The nanobody in this study covers a largely helical face of the PadR N-terminal domain-containing protein, a transcription regulator from Candidatus Campbellbacteria. Along this face, leucines, isoleucines and tyrosines lie among glutamates and other polar residues, with loops and a few strand residues at the edges. All structures and outcomes here are computed rather than measured, so every statement about binding is a prediction drawn from a modeled interface.

Target sequence: MPIKNFLVLSILYSGQSKEVSEIYQILLLEYEIEISLSGLYVVINKMKKDKLIYSRYADGKKYVLTITQTGKEEFNETKKILEKVFSKIY

Starting nanobody: QVQLVESGGGLVQPGGRLRLSCAASGFTFGNAIMQWYRQSPGTERELVAAIASRTGLTDYGDSVKGRFTISRDNAKTTVYLEMNSLKPEDTATYYCSAIFRYLSYWGRGTQVTVSS

This is the structural model for those sequences.
Amino acid sequence: MPIKNFLVLSILYSGQSKEVSEIYQILLLEYEIEISLSGLYVVINKMKKDKLIYSRYADGKKYVLTITQTGKEEFNETKKILEKVFSKIY
Amino acid sequence: QVQLVESGGGLVQPGGRLRLSCAASGFTFGNAIMQWYRQSPGTERELVAAIASRTGLTDYGDSVKGRFTISRDNAKTTVYLEMNSLKPEDTATYYCSAIFRYLSYWGRGTQVTVSS
């Protein structure tokens, strides 16, 4: 799983819907990820195609994202692998 | 409970300035991303400015760069928006928002009207 996908899934994990701008601000300001907004839309569109997240327009104008059950399962699977990696290093 | 209380909105003439404040409580302010959004009737909410409370790193919407400044006071758990060179297009309801542990919280908003 690409690191950006993992971060987006972590941000959405609670199931609360989020606007793309909120995800962008977390990536930029909390993780200091170098990404353009158009680059983030590329990541999001791939994750939607892979059914890890879904989108809707709220009130016909607001583009919001929500994690799927598949997205939660993929996140947890990757998390378990990472926990094993860190346990062997630290 | 998380609370975000905006103040400082009002009516101002074009070219004027305003300072908005958002008093925050109910979460660890130093670990949050604090934000200002705005919304005009019939449009989507748009990001105006954001600041990471820990680092002071900022980001701005393109339409407000160079005119608006976001800042925070961690001791007062307050975020500010200094708005200079106001235009009629800046007329909107301005919302304080916080992102903390990936959950988003919203204030009730304060009205800013820029009109002659």

Numbering runs sequentially along each chain and follows no antibody scheme. Each mutant is made from, and compared with, the best design so far, called the parent. The first parent is the starting nanobody, which has no reliable modeled placement on the target.

## Mutant 1: position 33

Changing I to R at position 33, in CDR1, is predicted to weaken binding. A branched hydrocarbon gives way to a long, positively charged side chain. Neither version docks convincingly, so no particular contact explains the drop, and the parent stays.

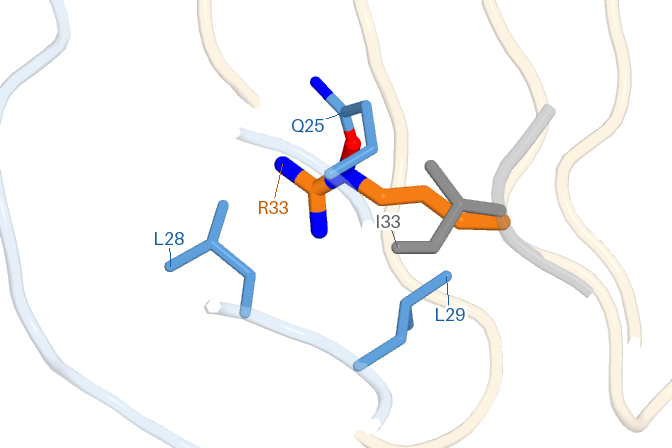
I to R at position 33 near target Q25, L28 and L29, with the old binder laid onto the new pose, the old side chain gray, the new one orange and target residues blue. In every panel, a dashed line is a polar contact in that particular model; the discussion ignores those that don't recur across predictions.

## Mutant 2: position 104

With S to E at position 104, in CDR3, computed binding goes down. The mutation replaces a small hydroxyl side chain with a longer acidic one. The placement remains uncertain, leaving the cause open, and S104 is retained.

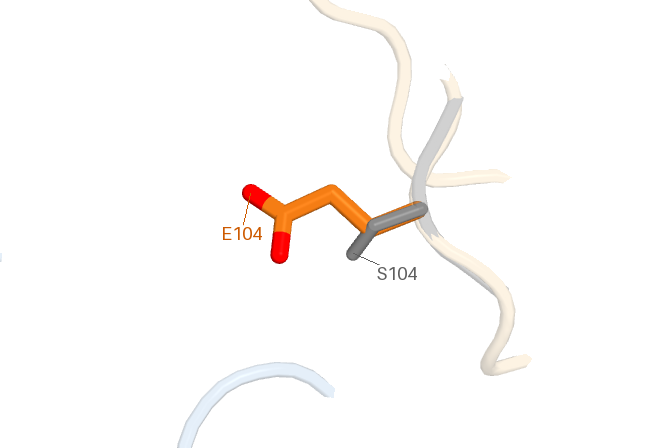
S to E at position 104, with the old binder laid onto the new pose and no target residue close enough to draw.

## Mutant 3: position 33

For I to H at position 33, predicted affinity is about the same. This polar ring in CDR1 does not settle the nanobody into a dependable pose, and the mutation is set aside.

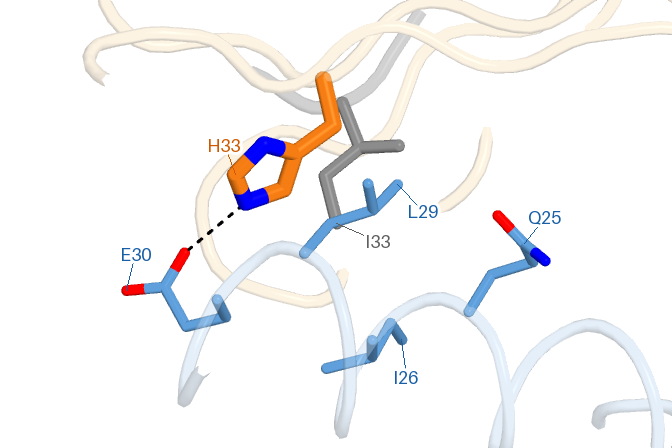
I to H at position 33, shown with target Q25, I26, L29 and E30.

## Mutant 4: position 35

Q to H at position 35, also in CDR1, leaves computed binding essentially level. Both side chains can form hydrogen bonds, but neither model is certain enough to identify partners. The parent keeps Q35.

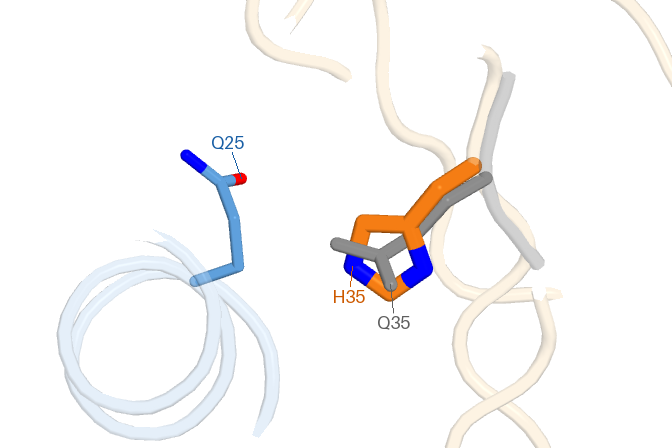
Q to H at position 35, shown with target Q25.

## Mutant 5: position 57

Predicted affinity is lower with L to W at position 57, in CDR2. Tryptophan is much bulkier than leucine, though without a trustworthy pose the loss cannot be traced to crowding. L57 stays.

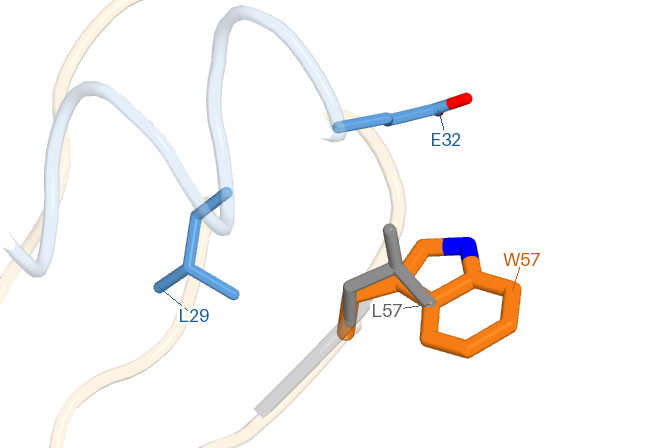
L to W at position 57, shown with target L29 and E32.

## Mutant 6: position 103

L to G at position 103 makes little difference to computed binding. Glycine removes a hydrophobic side chain from CDR3 and allows more backbone freedom. The docking is still unresolved, and the starting nanobody remains the parent.

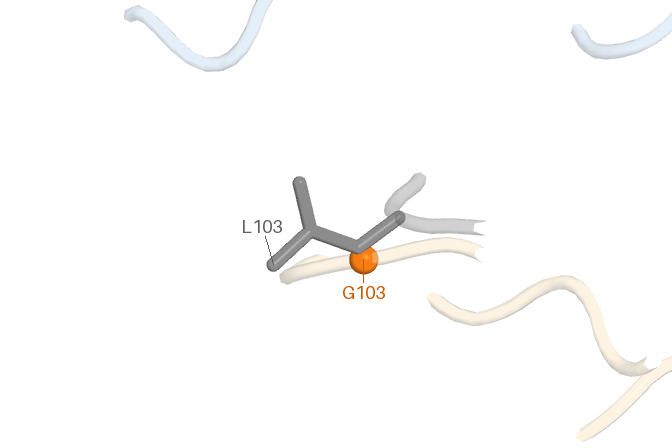
L to G at position 103, with the old binder laid onto the new pose and no target residue near enough to show.

## Mutant 7: position 33

I to L at position 33 is predicted to strengthen binding greatly. The nanobody now takes a well-defined pose, with its L33 nestled against target Q25, I26, L29 and E30 on a helix.

Leucine and isoleucine are the same size, but leucine branches one carbon farther from the backbone. That shape probably suits this partly hydrophobic patch better than isoleucine's, while arginine and histidine bring polarity the patch may not reward. This mutant becomes the parent.

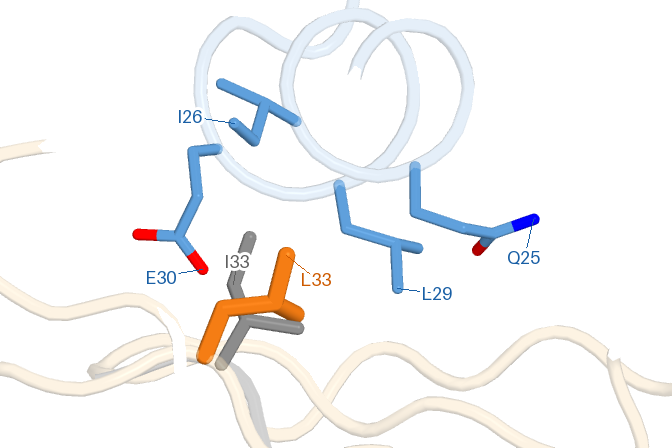
I to L at position 33, shown with target Q25, I26, L29 and E30.

## Mutant 8: position 52

Computed binding goes down with A to F at position 52, in CDR2. The parent's alanine rests against target L29, and phenylalanine touches both L29 and E30. However, binder L33 loses its contact with E30, and binder S53 loses its backbone and side-chain hydrogen bonds to that glutamate. The ring seems to displace more useful interactions than it adds, so A52 stays.

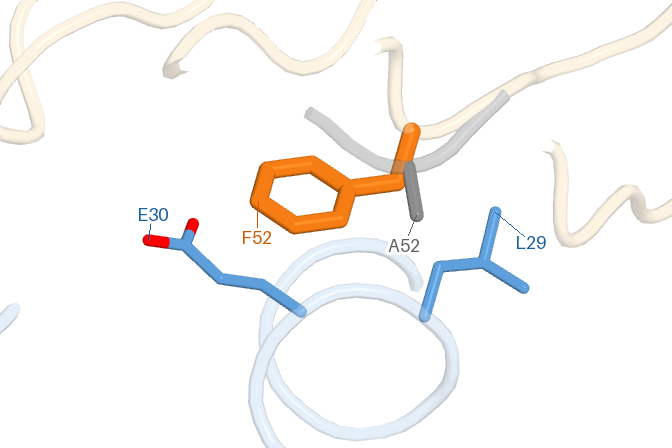
A to F at position 52, shown with target L29 and E30.

## Mutant 9: position 52

A to Y at position 52 is predicted to weaken binding. Like phenylalanine, tyrosine extends the contact from target L29 to E30, while binder L33 and S53 lose the same interactions with E30. The added hydroxyl offers no rescue, which suggests that bulk is the problem for both rings. The parent is unchanged.

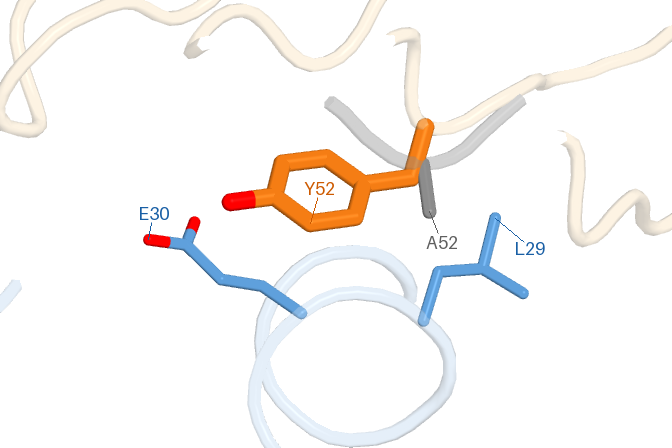
Target L29 and E30 beside A to Y at position 52.

## Mutant 10: position 97

With S to H at position 97, in CDR3, predicted affinity is lower. Serine only grazes target E22, whereas histidine lies against it and forms a hydrogen bond. Meanwhile, the binder's framework W106 loses its contact with E22. The new bond may not repay the loss of that broad aromatic surface, and S97 is kept.

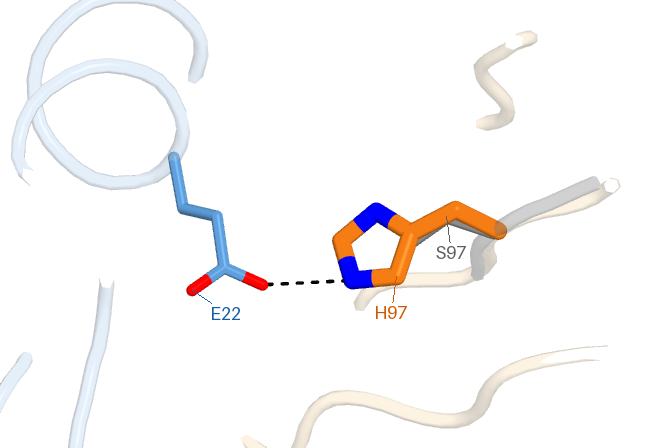
S to H at position 97, shown with target E22.

## Mutant 11: position 59

D to N at position 59, in CDR2, is predicted to strengthen binding. Both residues hydrogen-bond to target Q25 and sit against L28 and L29, so the contacts alone do not explain the gain. A neutral amide is plausibly easier than a carboxylate to shelter beside leucines, and it removes a negative charge facing a glutamate-rich surface. N59 joins L33 in the parent.

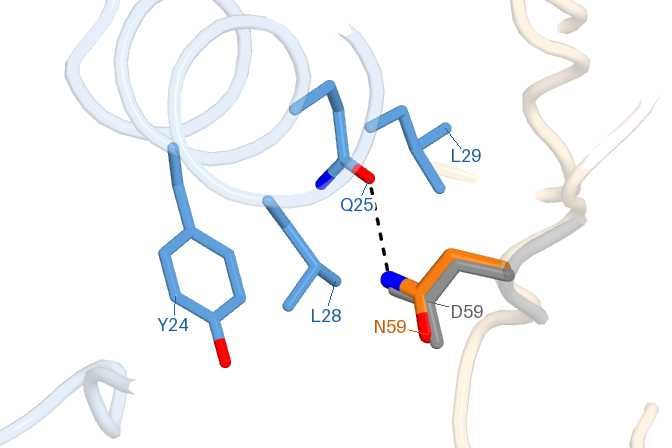
D to N at position 59, shown with target Y24, Q25, L28 and L29.

## Mutant 12: position 102

Computed binding goes up with Y to H at position 102, in CDR3. Tyrosine lies against target S10, I11, I26 and Y31, hydrogen-bonds to Y31, and makes a backbone hydrogen bond to K18. Histidine gives up the I26 contact, keeps the rest, and adds a hydrogen bond to the backbone of S10. The smaller ring appears to place a nitrogen where the target's main chain can use it. H102 is carried forward.

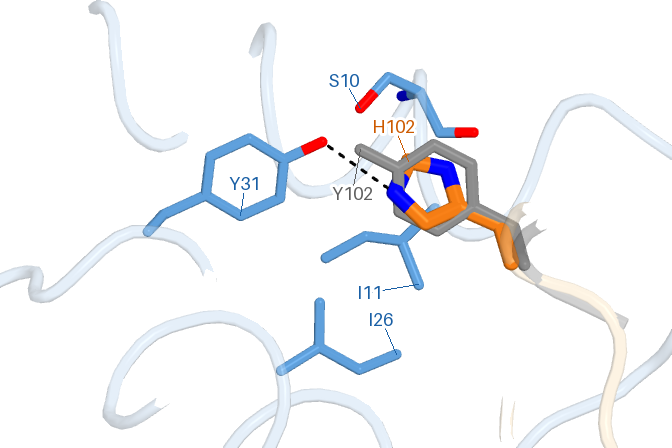
Y to H at position 102, shown with target S10, I11, I26 and Y31.

## Mutant 13: position 53

For S to F at position 53, in CDR2, predicted affinity is lower. Serine holds target E30 through backbone and side-chain hydrogen bonds, while phenylalanine finds no lasting contact. Binder H102 gains a hydrogen bond to E30, but L33 loses touch with target E30, A52 with L29, and N59 with L28. Removing the serine apparently loosens the neighboring interface too, and the mutant is dropped.

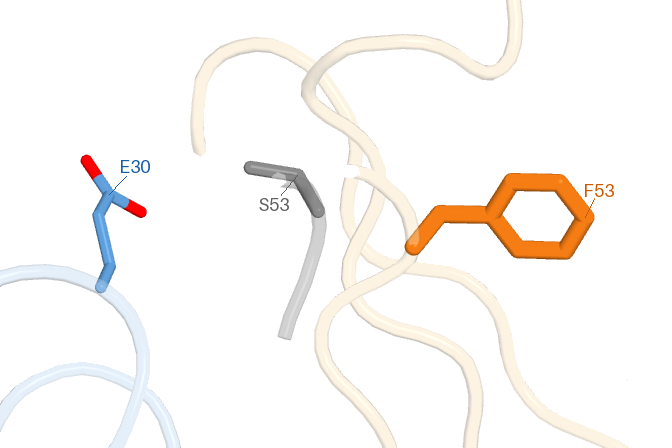
S to F at position 53, shown with target E30.

## Mutant 14: position 33

L to I at position 33, restoring the starting residue alongside N59 and H102, is predicted to weaken binding. Isoleucine still meets target I26 and L29 but no longer Q25 or E30. Binder Q35 also parts from target Q25, A52 parts from L29, and S53 loses its backbone hydrogen bond to E30.

New contacts form between binder R45 and target K62, I99 and E22, and H102 and I26, without making up the difference. This shift supports the idea that leucine's shape seats CDR1 and CDR2 against the helix. L33 stays.

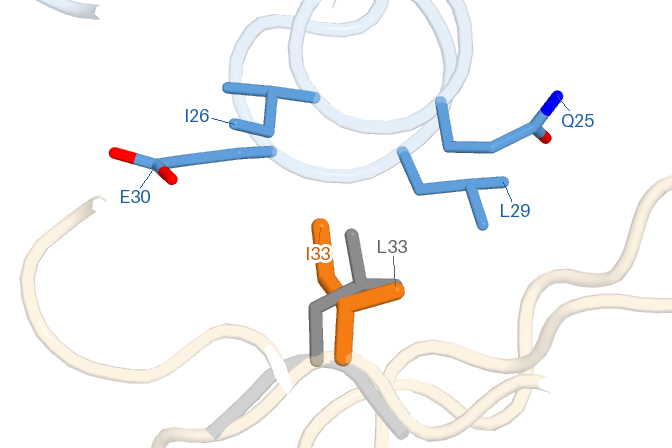
L to I at position 33, shown with target Q25, I26, L29 and E30.

## Mutant 15: position 58

T to S at position 58, in CDR2, leaves predicted affinity roughly unchanged. Either residue only brushes target L29, so threonine's extra methyl group seems to matter little. The parent retains T58.

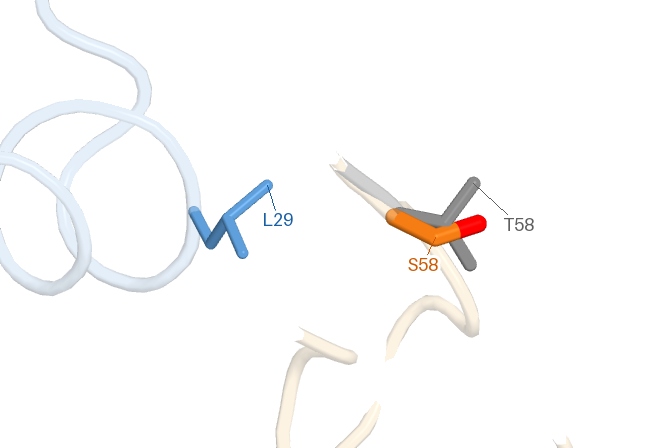
T to S at position 58, shown with target L29.

## Mutant 16: position 53

With S to K at position 53, computed binding goes down. Lysine might be expected to pair with target E30, yet it makes only glancing contact, and serine's hydrogen bonds disappear. Binder N59 also loses contact with target L28. Together with the phenylalanine result, this suggests that the site needs a short hydrogen-bonding residue more than an opposite charge. S53 is kept.

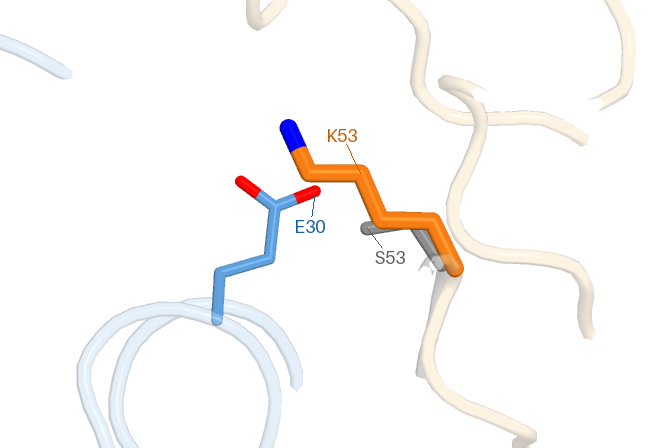
S to K at position 53, shown with target E30.

## The resulting design

Mutant 12 is the best design overall, carrying I to L at position 33, D to N at position 59 and Y to H at position 102. Its modeled interface is confident, and its predicted affinity is far higher than that of the starting nanobody.

Final sequence: QVQLVESGGGLVQPGGRLRLSCAASGFTFGNALMQWYRQSPGTERELVAAIASRTGLTNYGDSVKGRFTISRDNAKTTVYLEMNSLKPEDTATYYCSAIFRHLSYWGRGTQVTVSS

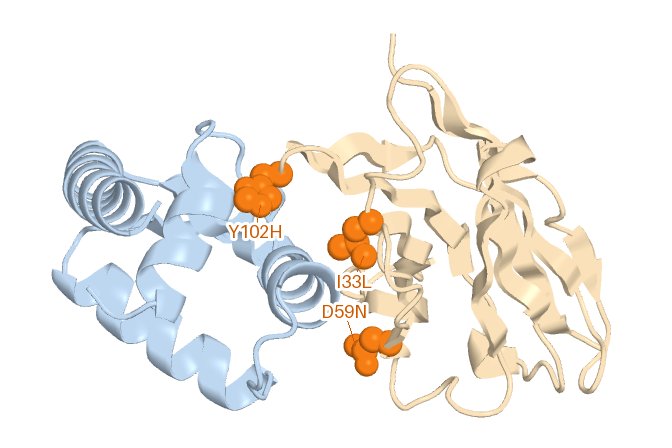
The whole final complex, with the target pale blue, the binder pale orange and the side chains that differ from the start as orange spheres.

## What the target wants

The predictions favor a close fit along the target helix bearing Q25, I26, L28, L29 and E30. On the binder, that means leucine at 33, a small alanine at 52, serine at 53 to hydrogen-bond with E30, and a neutral amide at 59 to bond with Q25. In CDR3, they favor histidine at 102, which fits against target S10, I11 and Y31 and reaches the S10 backbone.

Other modeled contacts support this core, though the mutants say less about their ideal side chains. Binder Q35, L47 and A50 surround target Q25, L57 meets E32, and I99 meets I26. S104 hydrogen-bonds to target Q16, K18 and E22. From the framework, Y37 bonds to target S21 and the E22 backbone, W106 lies against E22, and R45 forms a salt bridge with E19 despite the nearby like charge of K62.

The predictions disfavor isoleucine at 33, aromatic rings at 52, phenylalanine or lysine at 53, and histidine at 97. Arginine at 33, tryptophan at 57 and glutamate at 104 also fare poorly, although only in uncertain poses. On this surface, the models favor subtle changes in shape and polarity over larger side chains that disturb their neighbors' contacts.